Researcher: This site on ribosomal protein bL9 mixes exposed hydrophobic side chains with charges and backbone polar groups, so a binder has to cover greasy surface while satisfying the polar atoms it buries. Our binder is an antibody Fv.

The target is: MQVILLDKVVHLGNIGDQVNVKSGFARNFLIPQGKAVMATKANIEYFEARRAELEAKAAEVLAAAQARAAKLAELGSVTIASKAGDEGRLFGSITTRDVADAVTAAGVEVAKSEVRLSTGPIRTLGDHEVKFQLHGEVFATINVIVVAE

The starting design is: VH: EVQLQESGPSLVKPSQTLSLTCSVTGDSIDKYLWSWIRKFPGNKLEYMGYIDSEGETLYHPSLKSRISITRDTSKNQYYLQLNSVTTEDTATYYCASELFDVWGAGTTVTVSS VL: DIVLTQSPATLSVTPGDSVSLSCRASQSVRAILHWYQQKSHESPRLLIKYADIRESGIPSRFSGSGSGTDFTLSINSVETEDFGMYFCQQSFSLPYTFGGGTKLEIK

The predicted pose of the binder on its target:
Amino acid sequence: MQVILLDKVVHLGNIGDQVNVKSGFARNFLIPQGKAVMATKANIEYFEARRAELEAKAAEVLAAAQARAAKLAELGSVTIASKAGDEGRLFGSITTRDVADAVTAAGVEVAKSEVRLSTGPIRTLGDHEVKFQLHGEVFATINVIVVAE
Amino acid sequence: EVQLQESGPSLVKPSQTLSLTCSVTGDSIDKYLWSWIRKFPGNKLEYMGYIDSEGETLYHPSLKSRISITRDTSKNQYYLQLNSVTTEDTATYYCASELFDVWGAGTTVTVSS
Amino acid sequence: DIVLTQSPATLSVTPGDSVSLSCRASQSVRAILHWYQQKSHESPRLLIKYADIRESGIPSRFSGSGSGTDFTLSINSVETEDFGMYFCQQSFSLPYTFGGGTKLEIK
Repeated sequence: MQVILLDKVVHLGNIGDQVNVKSGFARNFLIPQGKAVMATKANIEYFEARRAELEAKAAEVLAAAQARAAKLAELGSVTIASKAGDEGRLFGSITTRDVADAVTAAGVEVAKSEVRLSTGPIRTLGDHEVKFQLHGEVFATINVIVVAE
Repeated sequence: EVQLQESGPSLVKPSQTLSLTCSVTGDSIDKYLWSWIRKFPGNKLEYMGYIDSEGETLYHPSLKSRISITRDTSKNQYYLQLNSVTTEDTATYYCASELFDVWGAGTTVTVSS
Repeated sequence: DIVLTQSPATLSVTPGDSVSLSCRASQSVRAILHWYQQKSHESPRLLIKYADIRESGIPSRFSGSGSGTDFTLSINSVETEDFGMYFCQQSFSLPYTFGGGTKLEIK
């Protein structure tokens, strides 16, 4: 079965490529997941007419994510004040939303869905390295400094 | 200008095979996709399947055990065969080109004793 | 299967009115959604392909919009010849599916 890829698919190809795959793979995985469409003449003509526009839009989105990553690198760190008990334990925790809000307030707009806390919410004072995924292939890291109120 | 016309029986008995012909003029059936669609009483449309330029077919999953779509490129015709019909197969049957931009006139088939 | 839900089921209007017909998909079909008209005793006729591309020969009073799951067919200044059934259809995913239709009738 011939399909047109709507996303990069590892070991198959890139967006816009026409590839031949087993019919079961197309019908049960690629097409239902929105990763491909049948390569009918009408679909080929439709997507070829839109190829330059889609590639330009994808490049624009990537460039915007890269620009935000550079701004995060320049920012380097953000400080969050939180109530803490003895030995530097927080009474609550710092969540992805709290990190996203602090970074956005510092001048780089970031959604909570872009914040990666690999070990869960932050529960202690001090320096914490926080990773951001701004795009499928664009990552950034900042230092989140948690201080006592 | 592409034109499609269905032909076949208007009455088929339950458990028999429904056989329809689509005659195509104005273009060759060895190009594009050629489809069968049916419209039930109550205005429900169902896509049945296609035959492509290579002669490969794809069928609606609910029909795949009973349906066959074939072609004869020398006659510029393609065919629908639906086995083991019931009264629930009573419908108007259409042949249609790839994007359903050209449809046949339709043929009403009643499945009844 | 991707279910296409059309609303309203019936739309009663006076010629000259402007109307909008809705088609909602149970999951994204991107822009691979098409609109058809079927008048009494006629075959379906393609109006709009790929959500917003008007088919050749279709009057400019017909237009389409939408992407993803929500789609609209608009008819500006309905004419007496426009009364009939309207169907949406998706060709994004297999099996291809049709909406249940909207009947446009004279008030």

Modeller: Every structure and binding effect here is a computer prediction, with nothing measured. HC and LC mark the antibody's heavy and light chains, each numbered sequentially; residues without those labels belong to the target. Each design modifies the current lead, initially the starting sequence.

Researcher: What happens with HC Leu58→Arg and LC Arg30→Tyr?

Modeller: Predicted affinity falls sharply. HC Leu58 originally rests against target Arg27, and LC Arg30 against Leu6. An arginine beside Arg27 might be repelled, but the variant has no reliable pose to confirm that.

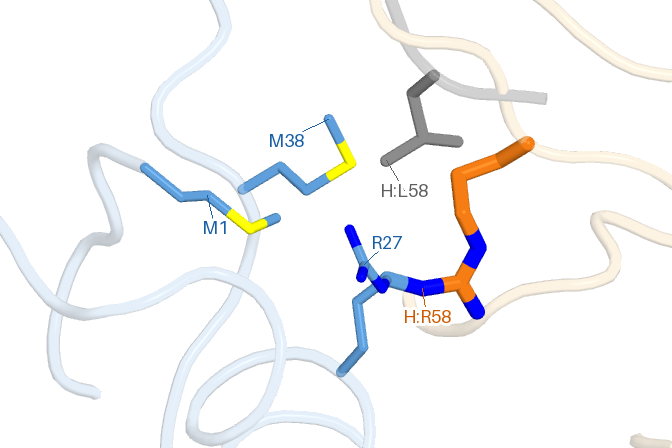
HC Leu58→Arg near target Arg27 and Met38, with the old side chain gray, the new one orange and target residues blue. These views use one predicted model apiece and draw its polar contacts as dashes; only those that persist from model to model count as bonds in the text.

Researcher: And HC Glu98→Ser with LC Ile32→Phe?

Modeller: That scores below the lead. HC Glu98 hydrogen-bonds to the backbone of Lys41 and Ala42, while LC Ile32 meets Phe47. Serine may be too short to keep those bonds, although the new arrangement is uncertain.

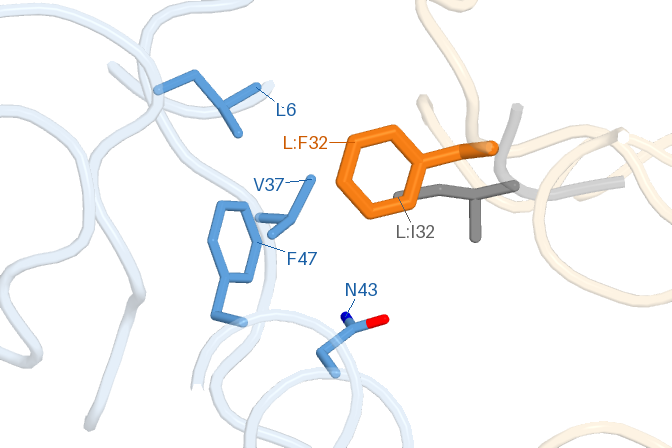
LC Ile32→Phe beside target Leu6, Val37 and Phe47.

Researcher: What about HC Glu98→Ala with LC Arg30→Ser, Tyr50→Val and Leu94→Tyr?

Modeller: It scores far below the lead. LC Tyr50 normally hydrogen-bonds to Ala42 and Asn43 and leans on Tyr46; LC Leu94 contacts Met38. No dependable pose emerges, but valine and alanine side chains cannot supply the hydrogen bonds of those they replace.

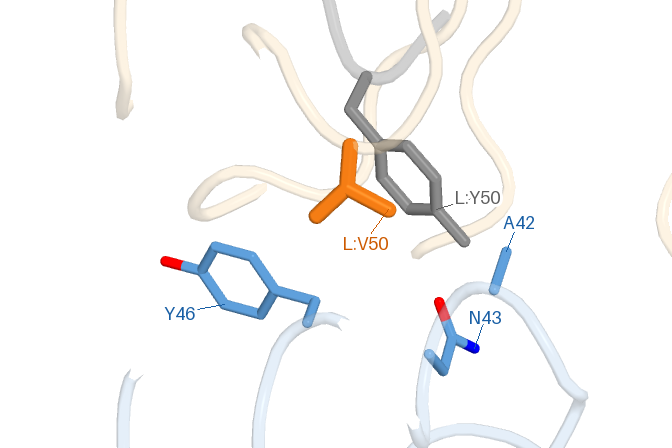
LC Tyr50→Val with target Ala42, Asn43 and Tyr46.

Researcher: How do LC Ser91→Val and Phe92→Gln fare?

Modeller: Predicted affinity falls. LC Ser91 only grazes Asn43, whereas LC Phe92 covers Gly34 and Val37. Polar glutamine may suit that patch poorly, but neither new side chain can be placed confidently.

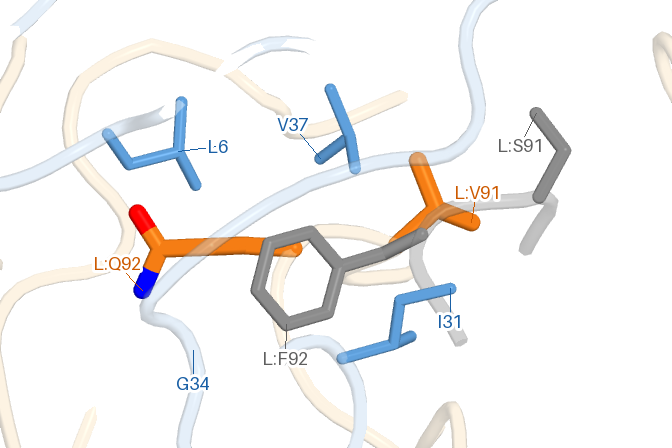
LC Ser91→Val and Phe92→Gln near target Gly34 and Val37.

Researcher: What of HC Glu98→Thr with LC Tyr50→Ala?

Modeller: The fall in predicted affinity is large. Both original residues hydrogen-bond to the backbone running from Lys41 to Asn43. Their shorter replacements probably give up that grip, though the resulting geometry is unresolved.

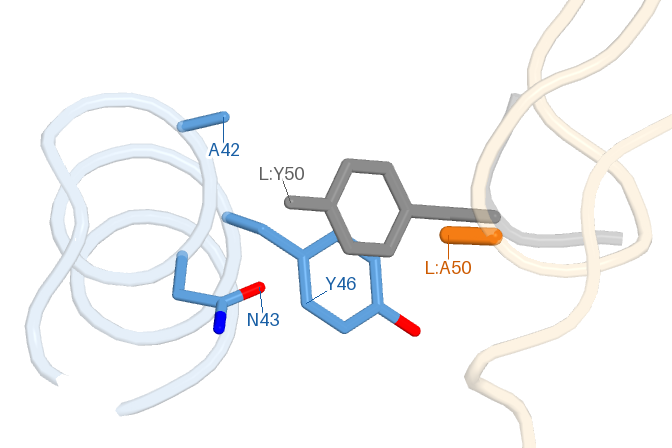
LC Tyr50→Ala, overlaid on the earlier design's pose, with target Ala42, Asn43 and Tyr46.

Researcher: And HC Leu58→Asn with LC Tyr50→Phe?

Modeller: This design scores below the lead. LC Phe50 still lies against Ala42 and Tyr46, but without the hydroxyl its hydrogen bonds disappear. HC Asn58 loses Arg27, and LC Leu94 loses Met38. A new hydrogen bond from HC Glu56 to Ser23 and a salt bridge from LC Arg30 to Asp7 apparently fail to compensate.

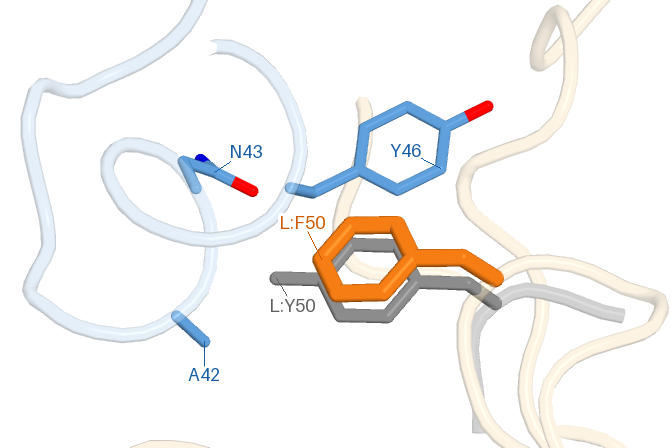
LC Tyr50→Phe beside target Ala42, Asn43 and Tyr46.

Researcher: What do HC Leu58→Phe and LC Ser93→Tyr do?

Modeller: Predicted affinity is essentially unchanged, so the starting design remains the lead. LC Tyr93 settles against Pro32 and Gly34, where serine offered little. However, HC Phe58 only brushes Arg27, and packing is lost between HC Glu98 and Lys41 and between LC Leu94 and Met38. Gains and losses may cancel.

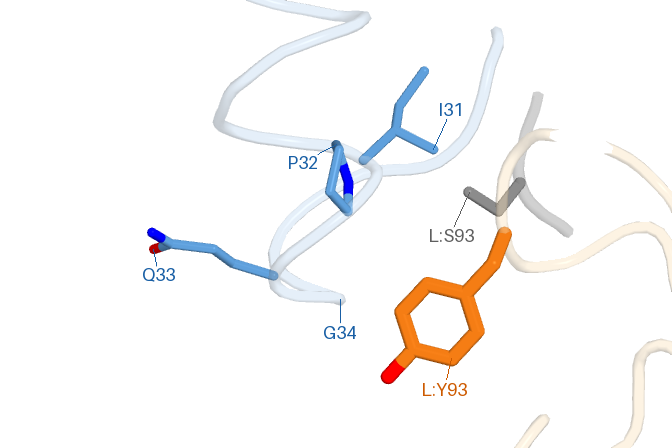
LC Ser93→Tyr along target Ile31, Pro32, Gln33 and Gly34.

Researcher: Suppose HC Leu58→Phe comes with HC Tyr32→Ile?

Modeller: Predicted affinity rises, and this becomes the current lead. HC Ile32 gives up tyrosine's hydrogen bond and packing with Lys41, and HC Phe58 again just brushes Arg27. A backbone hydrogen bond appears between HC Thr57 and Arg27, which may help, but the contacts do not fully explain the gain.

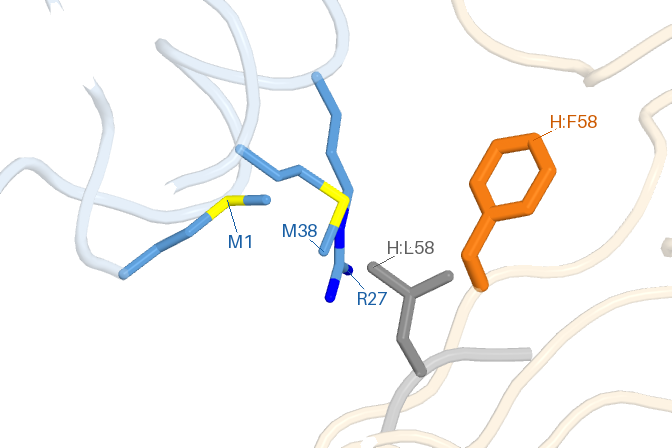
HC Leu58→Phe near target Met1, Arg27 and Met38.

Researcher: From there, what about LC Phe92→Met and Ser93→Phe?

Modeller: The pair scores above the lead and is carried forward. LC Met92 keeps Gly34 but loses the contacts phenylalanine has with Leu6 and Val37. LC Phe93 spreads over Ile31, Pro32 and Gly34, a surface serine hardly reaches. That added nonpolar coverage plausibly outweighs the loss.

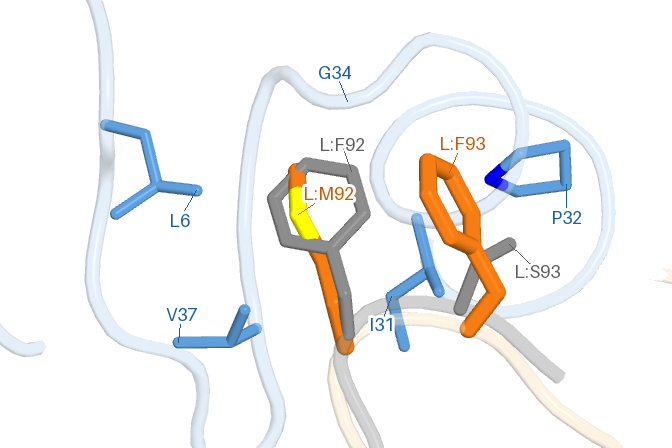
LC Phe92→Met and Ser93→Phe with target Leu6, Ile31, Pro32, Gly34 and Val37.

Researcher: And HC Tyr50→Thr with LC Met92→Tyr?

Modeller: Predicted affinity falls steeply. HC Tyr50 hydrogen-bonds to Arg27 and sits against Met38; threonine does neither. LC Tyr92 adds contact with Leu6 and Val37 and a hydrogen bond to the Gly34 backbone, while HC Leu33 gains Thr40. The lost HC tyrosine therefore looks the likelier cause, though it is not isolated.

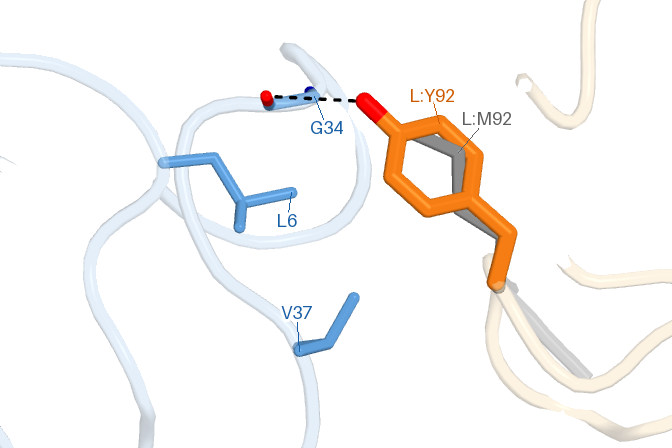
LC Met92→Tyr beside target Leu6, Gly34 and Val37.

Researcher: How about HC Tyr50→Arg with LC Ile32→Met, Tyr50→Ile and Tyr96→Glu?

Modeller: That scores far below the current lead, with no trustworthy pose. It removes the tyrosines bonding to Arg27, Ala42 and Asn43, and introduces charges near Arg27 and Met38. Any of these changes could contribute.

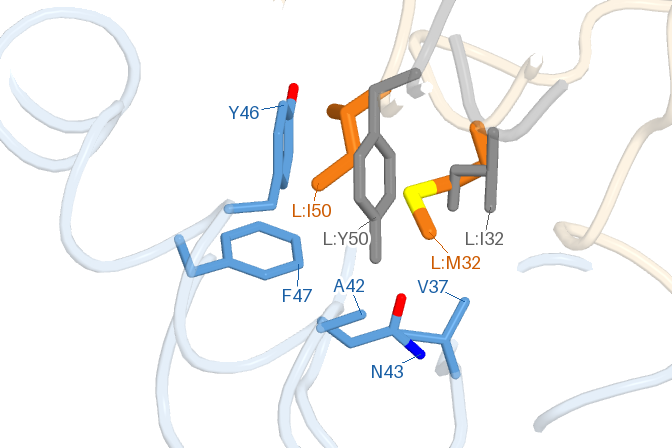
LC Tyr50→Ile and Ile32→Met near target Ala42, Asn43, Tyr46 and Phe47.

Researcher: What follows from HC Leu33→Val with LC Arg30→His, Ile32→Ala and Tyr50→Trp?

Modeller: A large fall in predicted affinity. In the lead, LC Arg30 pairs with Asp7 and hydrogen-bonds to the Leu6 backbone. Histidine is shorter and mostly neutral, alanine offers Phe47 less surface, and tryptophan lacks tyrosine's hydroxyl. These are only possible reasons, since the variant's placement is uncertain.

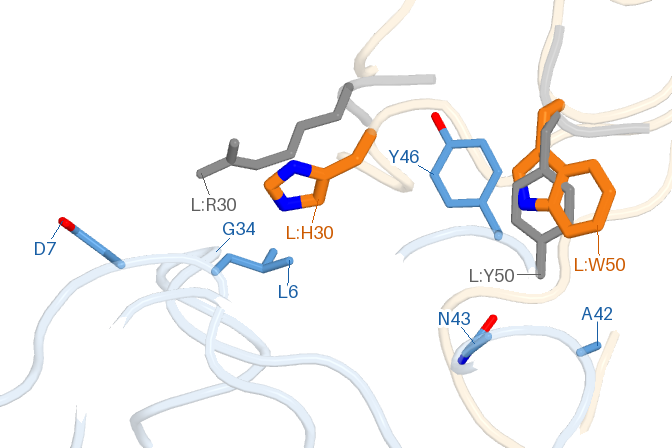
LC Tyr50→Trp and Arg30→His with target Leu6, Asp7, Asn43 and Tyr46.

Researcher: And HC Glu98→Val and Leu99→Arg, together with LC Arg30→Thr and Leu94→Met?

Modeller: This also scores far below the lead. Its contacts cannot be assigned, but valine cannot reproduce glutamate's bonds to Lys41 and Ala42, nor threonine the Asp7 salt bridge. The leucines touching Ala42 and Met38 change too, so the cause may be shared.

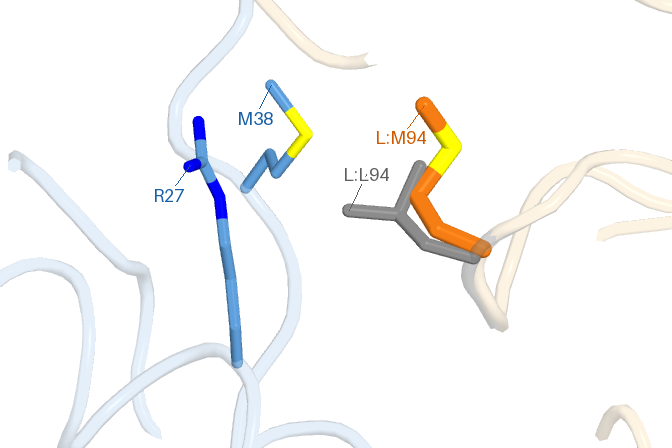
LC Leu94→Met, overlaid on the earlier design's pose, near target Arg27 and Met38.

Researcher: What happens with HC Phe58→Tyr and LC Phe93→Glu?

Modeller: Predicted affinity falls. LC Glu93 only skims Ile31 and Pro32, surrendering the ring's coverage, and a carboxylate probably suits that nonpolar surface poorly. HC Tyr58 stays marginal at Arg27, while the HC Thr57 bond to Arg27 disappears. LC Met92 does pick up Leu6.

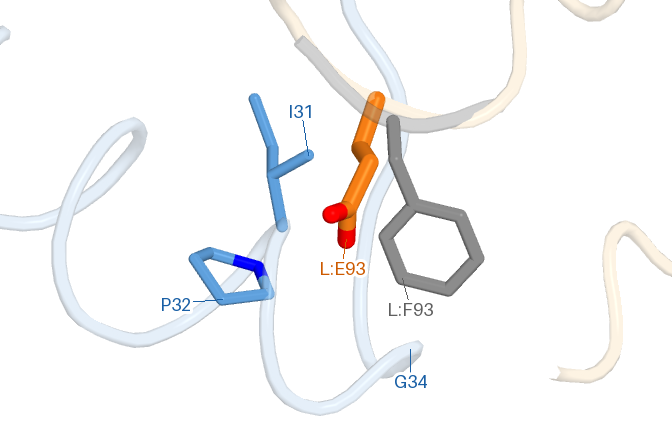
LC Phe93→Glu beside target Ile31, Pro32 and Gly34.

Researcher: What about HC Ile29→Val and Asp101→Ser with LC Ala31→Val and Ile32→Phe?

Modeller: It scores above the current lead and replaces it. LC Val31 presses against Tyr46, which alanine scarcely reaches. LC Phe32 keeps Phe47 and adds Leu6 and Val37, both of which LC Met92 now contacts too. Fuller hydrophobic packing is a plausible explanation, though the HC mutations, without steady target contact, could act indirectly. The same phenylalanine appears in the lower-scoring design with HC Glu98→Ser, suggesting that its company matters.

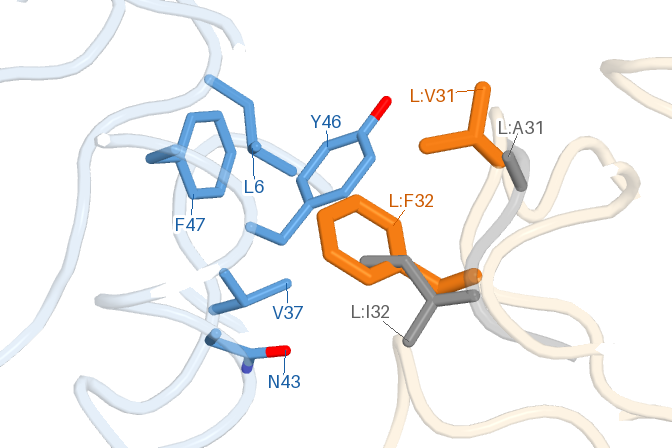
LC Ile32→Phe and Ala31→Val among target Leu6, Val37, Tyr46 and Phe47.

Researcher: How do LC Arg30→Asn and Phe93→Tyr compare?

Modeller: They score below the new lead. LC Asn30 has no lasting contact, forfeiting the Asp7 salt bridge and the bonds to the Leu6 and Gly34 backbone. LC Tyr93 keeps Pro32 but loses Gly34, and LC Met92 slips off Val37. Arginine's reach and charge are probably missed.

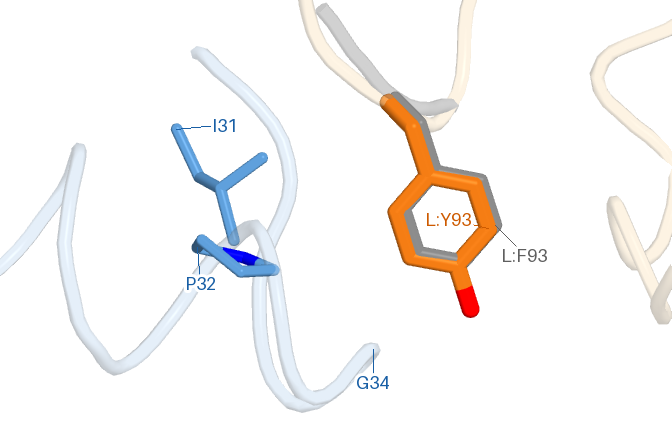
LC Phe93→Tyr near target Ile31, Pro32 and Gly34.

Researcher: And LC Tyr50→Phe with LC Met92→Tyr?

Modeller: Predicted affinity falls a long way. LC Phe50 contacts Ala42 and Tyr46 but loses the hydrogen bonds to Ala42 and Asn43, and LC Leu94 leaves Met38. LC Tyr92 keeps methionine's contacts and adds a bond to the Gly34 backbone. The missing hydroxyl is a likely cause, but both designs containing LC Tyr92 score far lower, so it may carry its own cost.

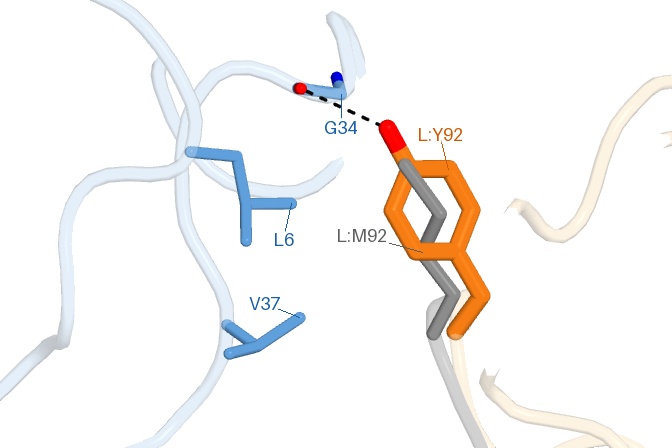
LC Met92→Tyr with target Leu6, Gly34 and Val37.

Researcher: Which design comes out best overall?

Modeller: The one carrying HC Ile29→Val, Tyr32→Ile, Leu58→Phe and Asp101→Ser, with LC Ala31→Val, Ile32→Phe, Phe92→Met and Ser93→Phe. Its predicted affinity is far above the start, and its interface is confidently modelled, with HC Ile32 now resting against Lys41.

Its sequence is: VH: EVQLQESGPSLVKPSQTLSLTCSVTGDSVDKILWSWIRKFPGNKLEYMGYIDSEGETFYHPSLKSRISITRDTSKNQYYLQLNSVTTEDTATYYCASELFSVWGAGTTVTVSS VL: DIVLTQSPATLSVTPGDSVSLSCRASQSVRVFLHWYQQKSHESPRLLIKYADIRESGIPSRFSGSGSGTDFTLSINSVETEDFGMYFCQQSMFLPYTFGGGTKLEIK

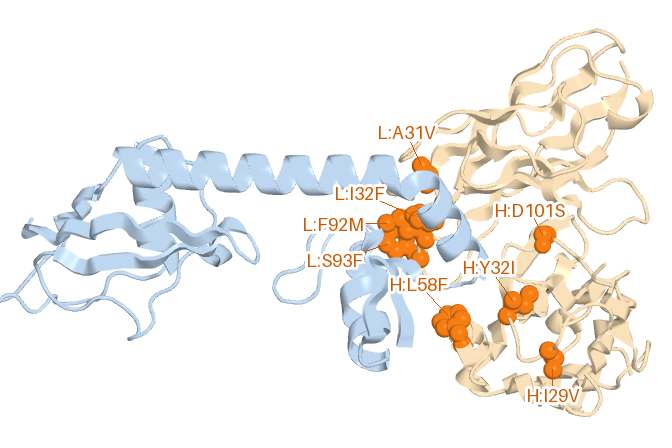
The final complex, with the target pale blue, the binder pale orange and side chains that differ from the start as orange spheres.

Researcher: So what does this target want from a binder?

Modeller: The predictions favor well-placed polar anchors alongside broad hydrophobic coverage. HC Glu98 and the LC Tyr50 hydroxyl hold the backbone from Lys41 to Asn43. LC Arg30 provides a long, positive side chain for Asp7 and nearby backbone, and HC Thr57 makes a backbone bond with Arg27.

For packing, they favor phenylalanine at LC 32 against Leu6, Val37 and Phe47, flexible methionine beside it at LC 92, and a nonpolar ring at LC 93 over Pro32 and Gly34. Aliphatic LC Val31 and LC Ile53 meet Tyr46, HC Leu99 covers Ala42, and HC Tyr50, LC Leu94 and LC Tyr96 surround Met38.

They disfavor designs that shorten HC Glu98, replace LC Arg30 or either chain's Tyr50, or put glutamine at LC 92 or glutamate at LC 93. Because the mutations always come in groups, each of these preferences remains an inference.